The site on this gammaproteobacterial phosphocarrier protein posed a problem of mixed chemistry. Acidic side chains lay among hydrophobic ones on a surface assembled from strands, loops and a helix, and an antibody Fv had to cover the greasy parts without leaving buried charges unpartnered.

Target sequence: MNRHSCTLLISNKRGLHARASASLASLAACFPCDIGLGPSPEQLCNAKNILEVMMLAASPGTELHLCAEGEQAAEAVSALQQLVNDRFNEDQDSPTKP

Starting Fv: VH: QVQLQESGPGLVAPSQSLSITCTVSGFLLNSYRMNWVRQPPGKGLEWLGMISEDGSTLYNSALKSRLSISKDNSKSQVFLKMNSLHTDDTARYYCARRVLISRLYWGQGTTVTVSS VL: DIVLTQSPASLSASVGETVTITCRASGNIDDELAWYQQKQGKSPQLLVYYADELMDGVPSRFSGSGSGTQYSLKINSLQPDDFGSYYCQHYYTDILTFGGGTKLEIK

Co-folded model of the target and the binder:
């Protein structure tokens, strides 16, 4: 059984807006484990649900708890932490390509 | 700000039916598994059943014949119904949200007394 | 359904003592066991999950252990705030069974 957690610092300029939230939820959905995200261990949302992630309304500077339980939990935490540390690839000026 | 609030009848006579409503806010009900648990005065916790995201249900096998759990996603409400009440059904009734395999987030509970 | 047998049902202890509460499962639950603390008049609070993992903010004097069908919660150097009821609970299946509880009283 795998169980892993970390603290994420939201540092991209726009925070958890629609595109960032969709990126996070889509990446979380790649993993078979349950994944929770929220302001405290008692206040976790389903990280695989775009609307739930958007409802956190996390601005830049917000710290969030990320918890994963189940198969590939360590990999899920590492991947999601990297996405957040890379600021959702927004600060690289890599626009959506058709 | 996740909130779960149970409301029920307070006092009910034996042989009647119990209906309790759990009203939630701060989350989308269709994204979570919702559970009911009760606790008789001075006694332990007893899991009653759950309703999944898609509306499927699972019940405590000892109570299954008397229990019904349903929900209305548009009203953000989960419902517990129990038929054929006994005085032994006197308890505090809780609803709880499940996010991770290991985690329940509890409401405050509502007390129901079954007495003539 | 997996049955959890919790013992003792009640326990009297003094501040500063160490106590151990046990939970036996009727079948293997593969460490998918939680411990809850419940103070009078309040909802249960999760202390330990996966048999030995403490929730954030739980004092280190609490420890969980065990595997397979045998599990325990140990509380070192009891404090006044530790008195209350304790429940084990498994989540190995979607049926969430609780142990019968242990009432820990000051004496």

All structures and changes in binding described here came from computation, not measurement. Residues are numbered sequentially along each chain, without an antibody numbering scheme. Each mutant was compared with the parent sequence, the best design up to that point.

## Mutant 1: heavy-chain 101

Heavy-chain I101->V was predicted to reduce affinity. In the third heavy-chain loop, I101 had hydrogen-bonded through its backbone to the target's strand residues D34 and E69. Valine offers the same backbone groups, yet the mutant could not be placed reliably, so the contacts left the loss unexplained.

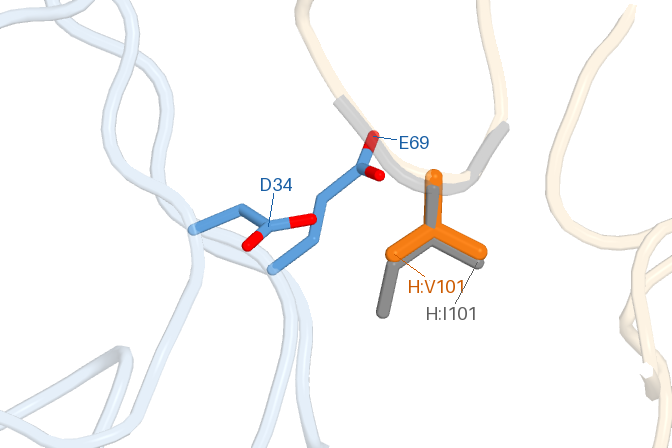
Heavy-chain I101->V beside target D34 and E69, with the old side chain gray, the new one orange and target residues blue. Here and below, any dashes link polar atoms that lie close in one sampled model; the text goes by what most predictions agree on, which may be fewer bonds.

## Mutant 2: heavy-chain 28

Heavy-chain L28->Y made predicted binding much weaker. The leucine, in the first heavy-chain loop, had rested against the target's helical L51, E52 and M55, with a backbone hydrogen bond to E52. The mutant's position was uncertain; tyrosine's hydroxyl may have suited this largely hydrophobic patch poorly.

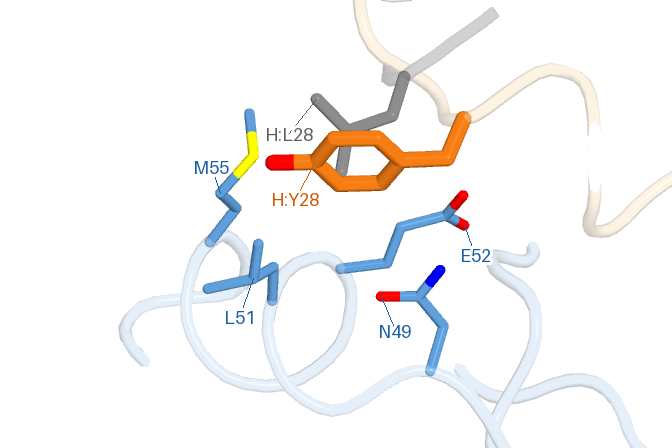
Heavy-chain L28->Y with target N49, L51, E52 and M55.

## Mutant 3: heavy-chain 101 and 103, light-chain 49

After heavy-chain I101->L/R103->Y and light-chain Y49->F, computed affinity decreased sharply. Heavy-chain R103 had only grazed target P41, L44, C67 and E69, as the light-chain framework residue Y49 had grazed R3 and E69. No dependable complex emerged, and no single substitution could be blamed.

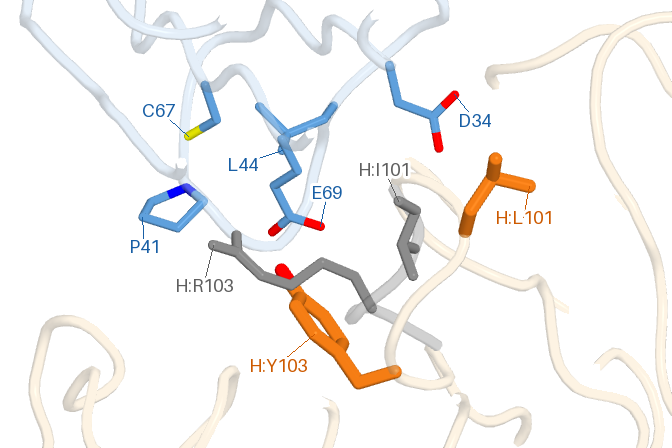
Heavy-chain I101->L/R103->Y, laid onto the earlier design's pose, near target D34, P41, L44, C67 and E69.

## Mutant 4: heavy-chain 99 and 101, light-chain 30

The set heavy-chain V99->D/I101->G with light-chain D30->G greatly underperformed the parent sequence in predicted binding. Heavy-chain V99 had lain against target L44, while light-chain D30 had merely brushed M1. The new arrangement was unresolved. A carboxylate beside leucine and a more flexible loop were both plausible costs.

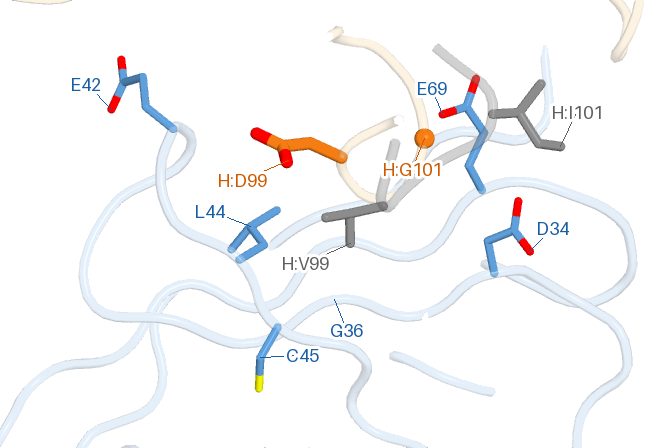
Heavy-chain V99->D/I101->G with target D34, E42, L44 and E69.

## Mutant 5: heavy-chain 32

Heavy-chain Y32->K signalled a large predicted loss of affinity. The tyrosine had packed against target C45, N46 and E52, hydrogen-bonding to E52 and the N46 backbone. Lysine might have paired with E52, but no convincing complex formed in the model, suggesting that charge could not replace a flat ring.

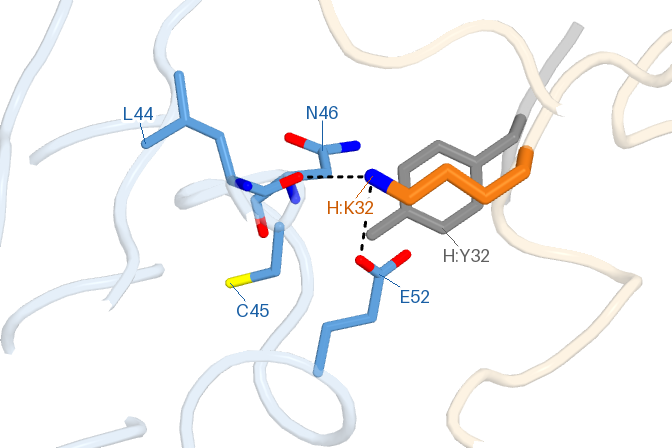
Heavy-chain Y32->K with target C45, N46 and E52.

## Mutant 6: heavy-chain 101

With heavy-chain I101->K, the modelled hold on the target became much tighter. The backbone bonds to target D34 and E69 persisted, although heavy-chain V99 left L44 and light-chain D56 came close to the like-charged E42. No salt bridge from the lysine appeared, so any advantage of a flexible, positive side chain between these acids remained an inference. This mutant became the parent sequence.

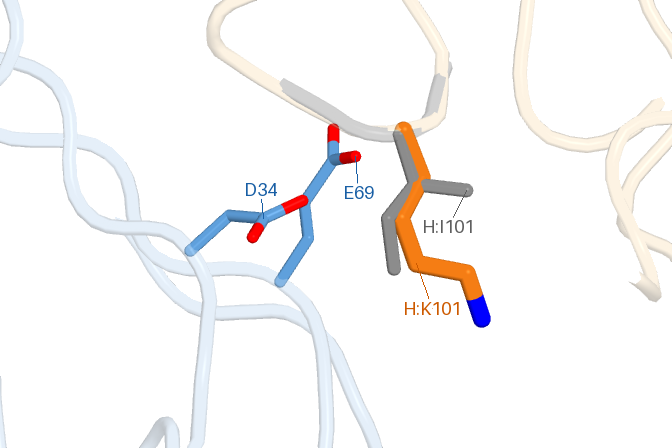
Heavy-chain I101->K with target D34 and E69.

## Mutant 7: heavy-chain 100

Heavy-chain L100->I was predicted to be roughly neutral for affinity. Isoleucine kept leucine's packing on target D34, I35, L44 and E69 but lost C67, while heavy-chain V99 regained L44 and light-chain Y50 reached M1. Either aliphatic shape apparently fitted, and leucine was retained.

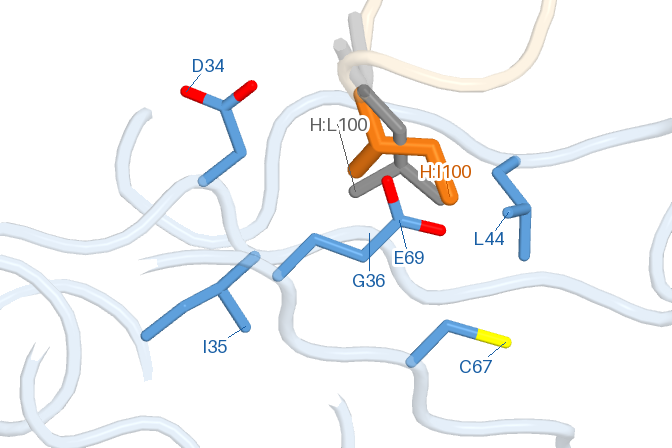
Heavy-chain L100->I with target D34, I35, L44, C67 and E69.

## Mutant 8: heavy-chain 102

Heavy-chain S102->H made computed binding far weaker. Serine had hydrogen-bonded to target E69 through both backbone and hydroxyl, a compact way to hold a carboxylate. The mutant could not be positioned with confidence, perhaps because an imidazole was too large for that geometry.

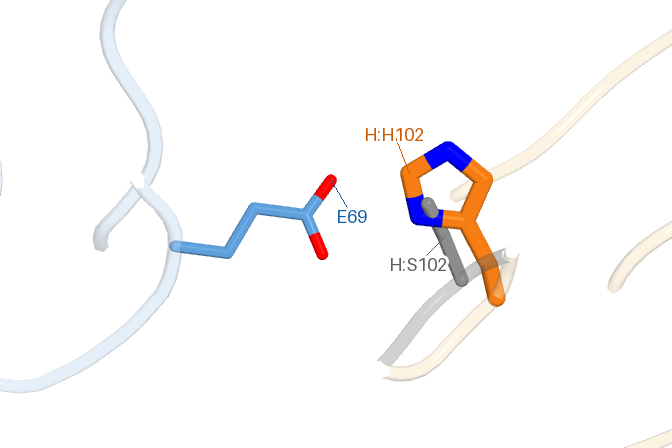
Heavy-chain S102->H with target E69.

## Mutant 9: heavy-chain 33, light-chain 30 and 50

Following heavy-chain R33->K and light-chain D30->S/Y50->Q, predicted affinity fell steeply. Lysine did not reproduce the arginine's salt bridge to target D34, and glutamine only skimmed target R3, on which the tyrosine had packed. Light-chain position 30 made no lasting contact either way. New contacts elsewhere, including light-chain Y49 on R3, evidently did not compensate, though the individual costs could not be separated.

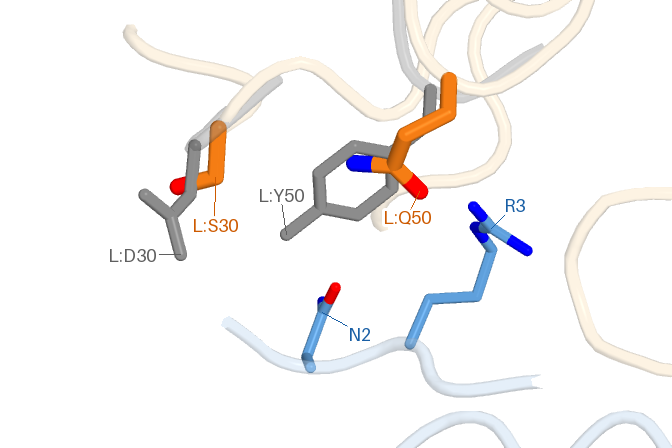
Light-chain D30->S/Y50->Q with target N2 and R3.

## Mutant 10: light-chain 50

Light-chain Y50->N underperformed the parent sequence in the binding prediction. Asparagine still touched target R3, but light-chain E53 stopped packing on that arginine and heavy-chain R103 lost a hydrogen bond to the target's P41 backbone. An aromatic face probably supported R3 better than a small amide could.

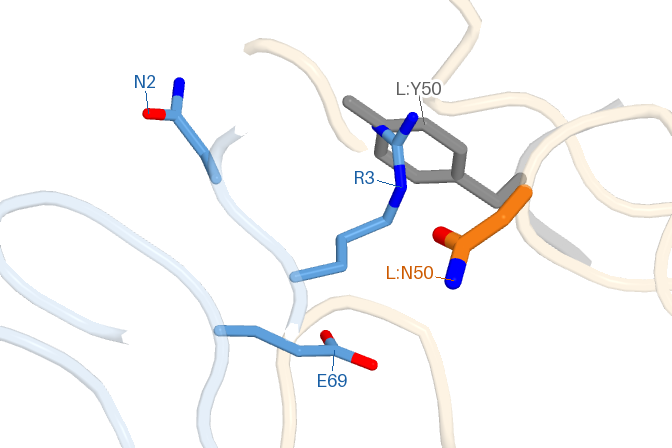
Light-chain Y50->N with target N2, R3 and E69.

## Mutant 11: heavy-chain 100

Heavy-chain L100->H pointed to a severe loss of predicted affinity, with no trustworthy placement. Leucine had nestled among target D34, I35, L44, C67 and E69. Since isoleucine had been tolerated, the likely difficulty was putting a flat, polar ring where aliphatic packing was needed.

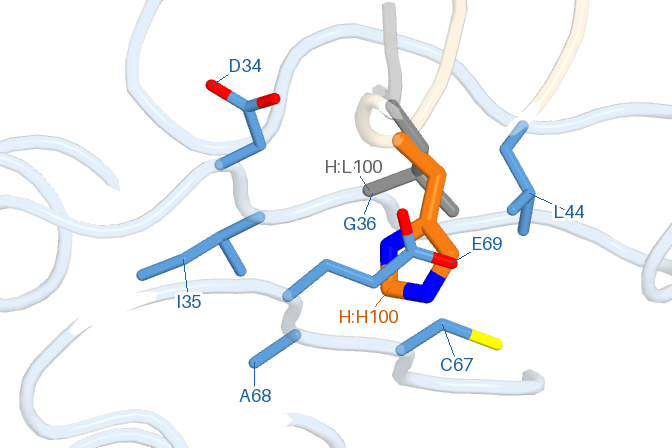
Heavy-chain L100->H, laid onto the earlier design's pose, among target D34, I35, L44, C67 and E69.

## Mutant 12: heavy-chain 33

Heavy-chain R33->H left the computed hold much looser. The salt bridge to target D34 disappeared with nothing steady in its place, and heavy-chain S102 lost its backbone bond to E69. As lysine had also failed to engage D34, arginine's reach and forked guanidinium group seemed to matter.

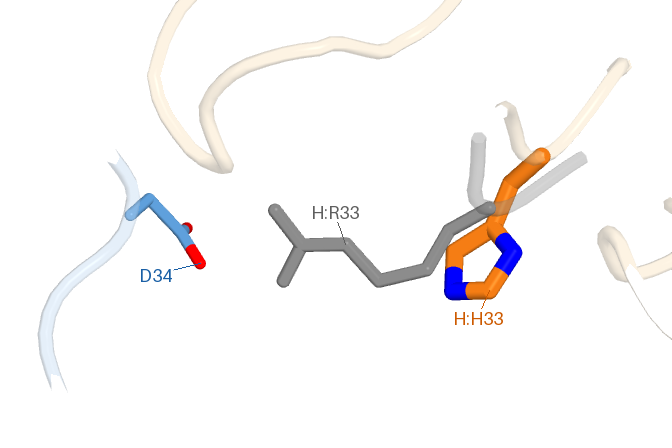
Heavy-chain R33->H with target D34.

## Mutant 13: heavy-chain 32

Heavy-chain Y32->H was predicted to enhance affinity. Histidine kept the packing on target N46 and E52 and the hydrogen bond to E52, but gave up C45 and the bond to the N46 backbone. Heavy-chain V99 also left N46. These losses did not explain a gain, although a smaller hydrogen-bonding ring may have fitted more comfortably. The substitution passed into the parent sequence.

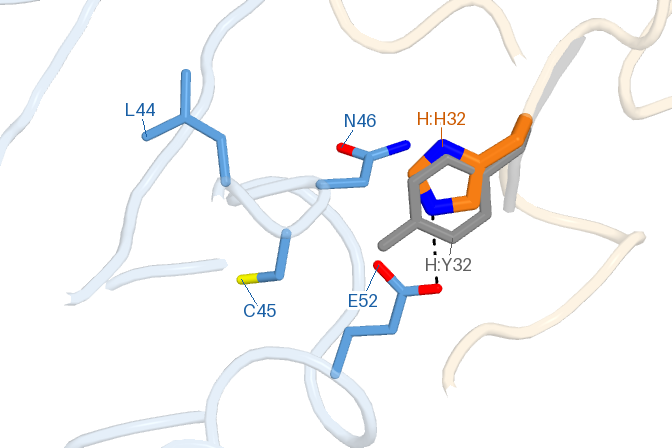
Heavy-chain Y32->H with target C45, N46 and E52.

## Mutant 14: light-chain 32

Light-chain E32->R made modelled binding much weaker. The glutamate had no persistent target contact, and arginine only grazed target N2. Despite some new packing, heavy-chain R33 lost its salt bridge to D34, and heavy-chain K101 its backbone bonds to D34 and E69. The charge reversal apparently acted indirectly, perhaps by unsettling an already positive heavy-chain loop.

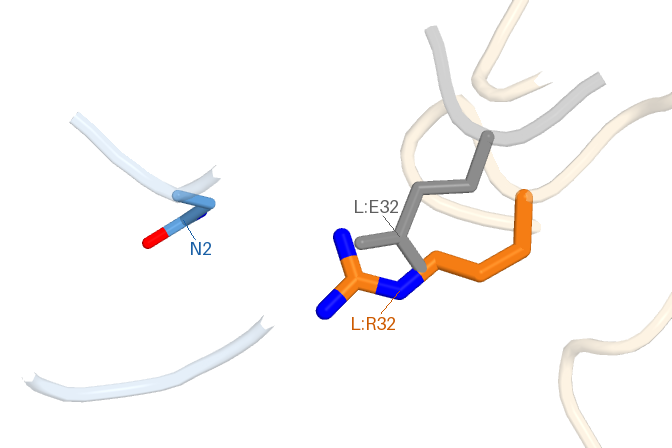
Light-chain E32->R with target N2.

## Mutant 15: heavy-chain 28 and 101, light-chain 32

With heavy-chain L28->F/K101->Q and light-chain E32->R, predicted affinity increased. Phenylalanine covered target L51 and E52 and reached M55, which leucine no longer touched in the parent sequence. Glutamine packed on E69 and kept the backbone bond to it, though not that to D34. Light-chain R32 again only brushed N2, and heavy-chain L100 gained contact with C67.

Removing the lysine's charge may have made room for the arginine's, but no substitution could be credited alone. All three were carried forward.

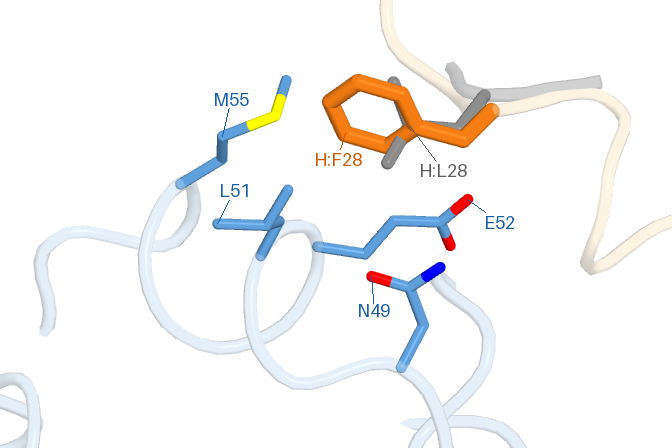
Heavy-chain L28->F with target N49, L51, E52 and M55.

## Mutant 16: heavy-chain 28, 32 and 101

Heavy-chain F28->L/H32->Y/Q101->Y fell far short of the parent sequence in predicted binding. The former contacts with the target's helix, N46 and E69 gave way to an indeterminate arrangement. Because heavy-chain L28 and Y32 had served in earlier complexes, the bulky Y101 was a reasonable suspect, but it was not tested alone.

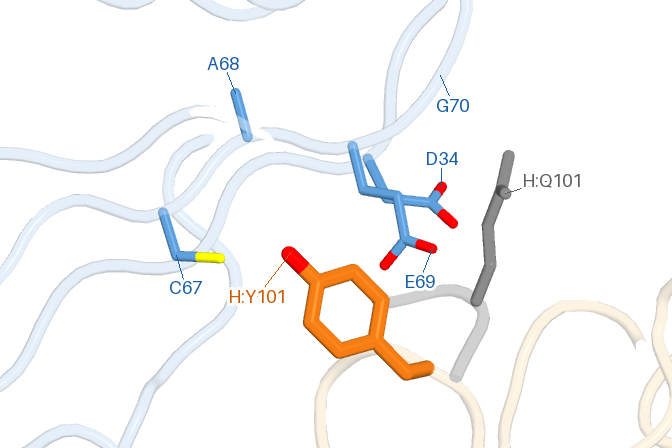
Heavy-chain Q101->Y with target D34, C67, E69 and G70.

## Mutant 17: heavy-chain 101

Heavy-chain Q101->G brought a large predicted drop in affinity. Glycine made only glancing contact with target D34 and E69, and neither it nor heavy-chain S102 kept a backbone bond to E69. A side chain here probably helped to hold the loop in its hydrogen-bonding conformation.

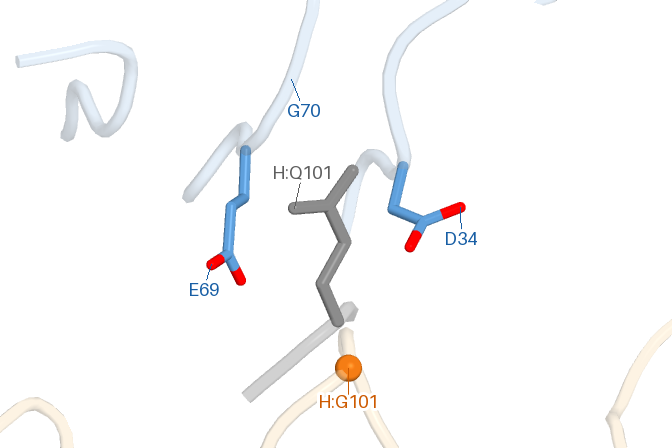
Heavy-chain Q101->G with target D34, E69 and G70.

## What the site asked of a binder

The best design was mutant 15, carrying heavy-chain L28->F/Y32->H/I101->Q and light-chain E32->R. Its interface was modelled with confidence, and its predicted binding far exceeded that of the starting Fv.

Final Fv: VH: QVQLQESGPGLVAPSQSLSITCTVSGFFLNSHRMNWVRQPPGKGLEWLGMISEDGSTLYNSALKSRLSISKDNSKSQVFLKMNSLHTDDTARYYCARRVLQSRLYWGQGTTVTVSS VL: DIVLTQSPASLSASVGETVTITCRASGNIDDRLAWYQQKQGKSPQLLVYYADELMDGVPSRFSGSGSGTQYSLKINSLQPDDFGSYYCQHYYTDILTFGGGTKLEIK

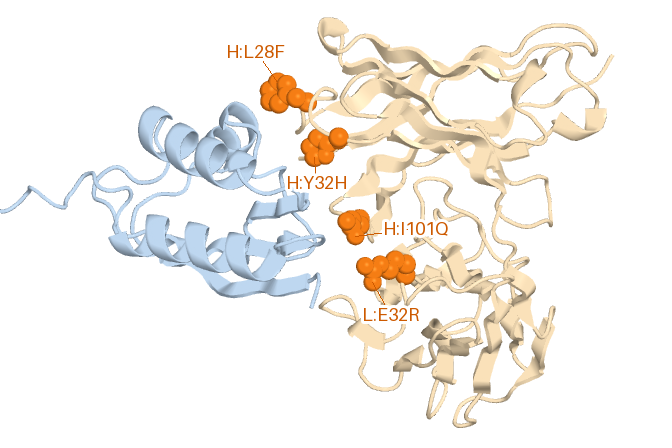
The whole final complex, with the target pale blue, the binder pale orange and side chains that differ from the start as orange spheres.

Along the target's strands, the predictions favored heavy-chain R33 opposite D34, leucine or isoleucine at heavy-chain 100 against I35 and L44, and a small serine at heavy-chain 102 to hold E69. Heavy-chain 101 bonded through its backbone and did best with a long, flexible, polar side chain: lysine, or glutamine in the company of heavy-chain F28 and light-chain R32.

Toward the helix, they favored a hydrophobic side chain without a hydroxyl at heavy-chain 28, over L51 and M55, and a hydrogen-bonding ring, preferably histidine, at heavy-chain 32 beside N46 and E52. Target R3 was best served by aromatic light-chain Y50, with light-chain E53 supplying a salt bridge.

The predictions disfavored valine or glycine at heavy-chain 101, histidine at heavy-chain 33, 100 or 102, and positive charge added indiscriminately, as with heavy-chain K32 or light-chain R32 alongside heavy-chain K101. Acidic as the site was, charge appeared useful only where shape and neighboring residues accommodated it.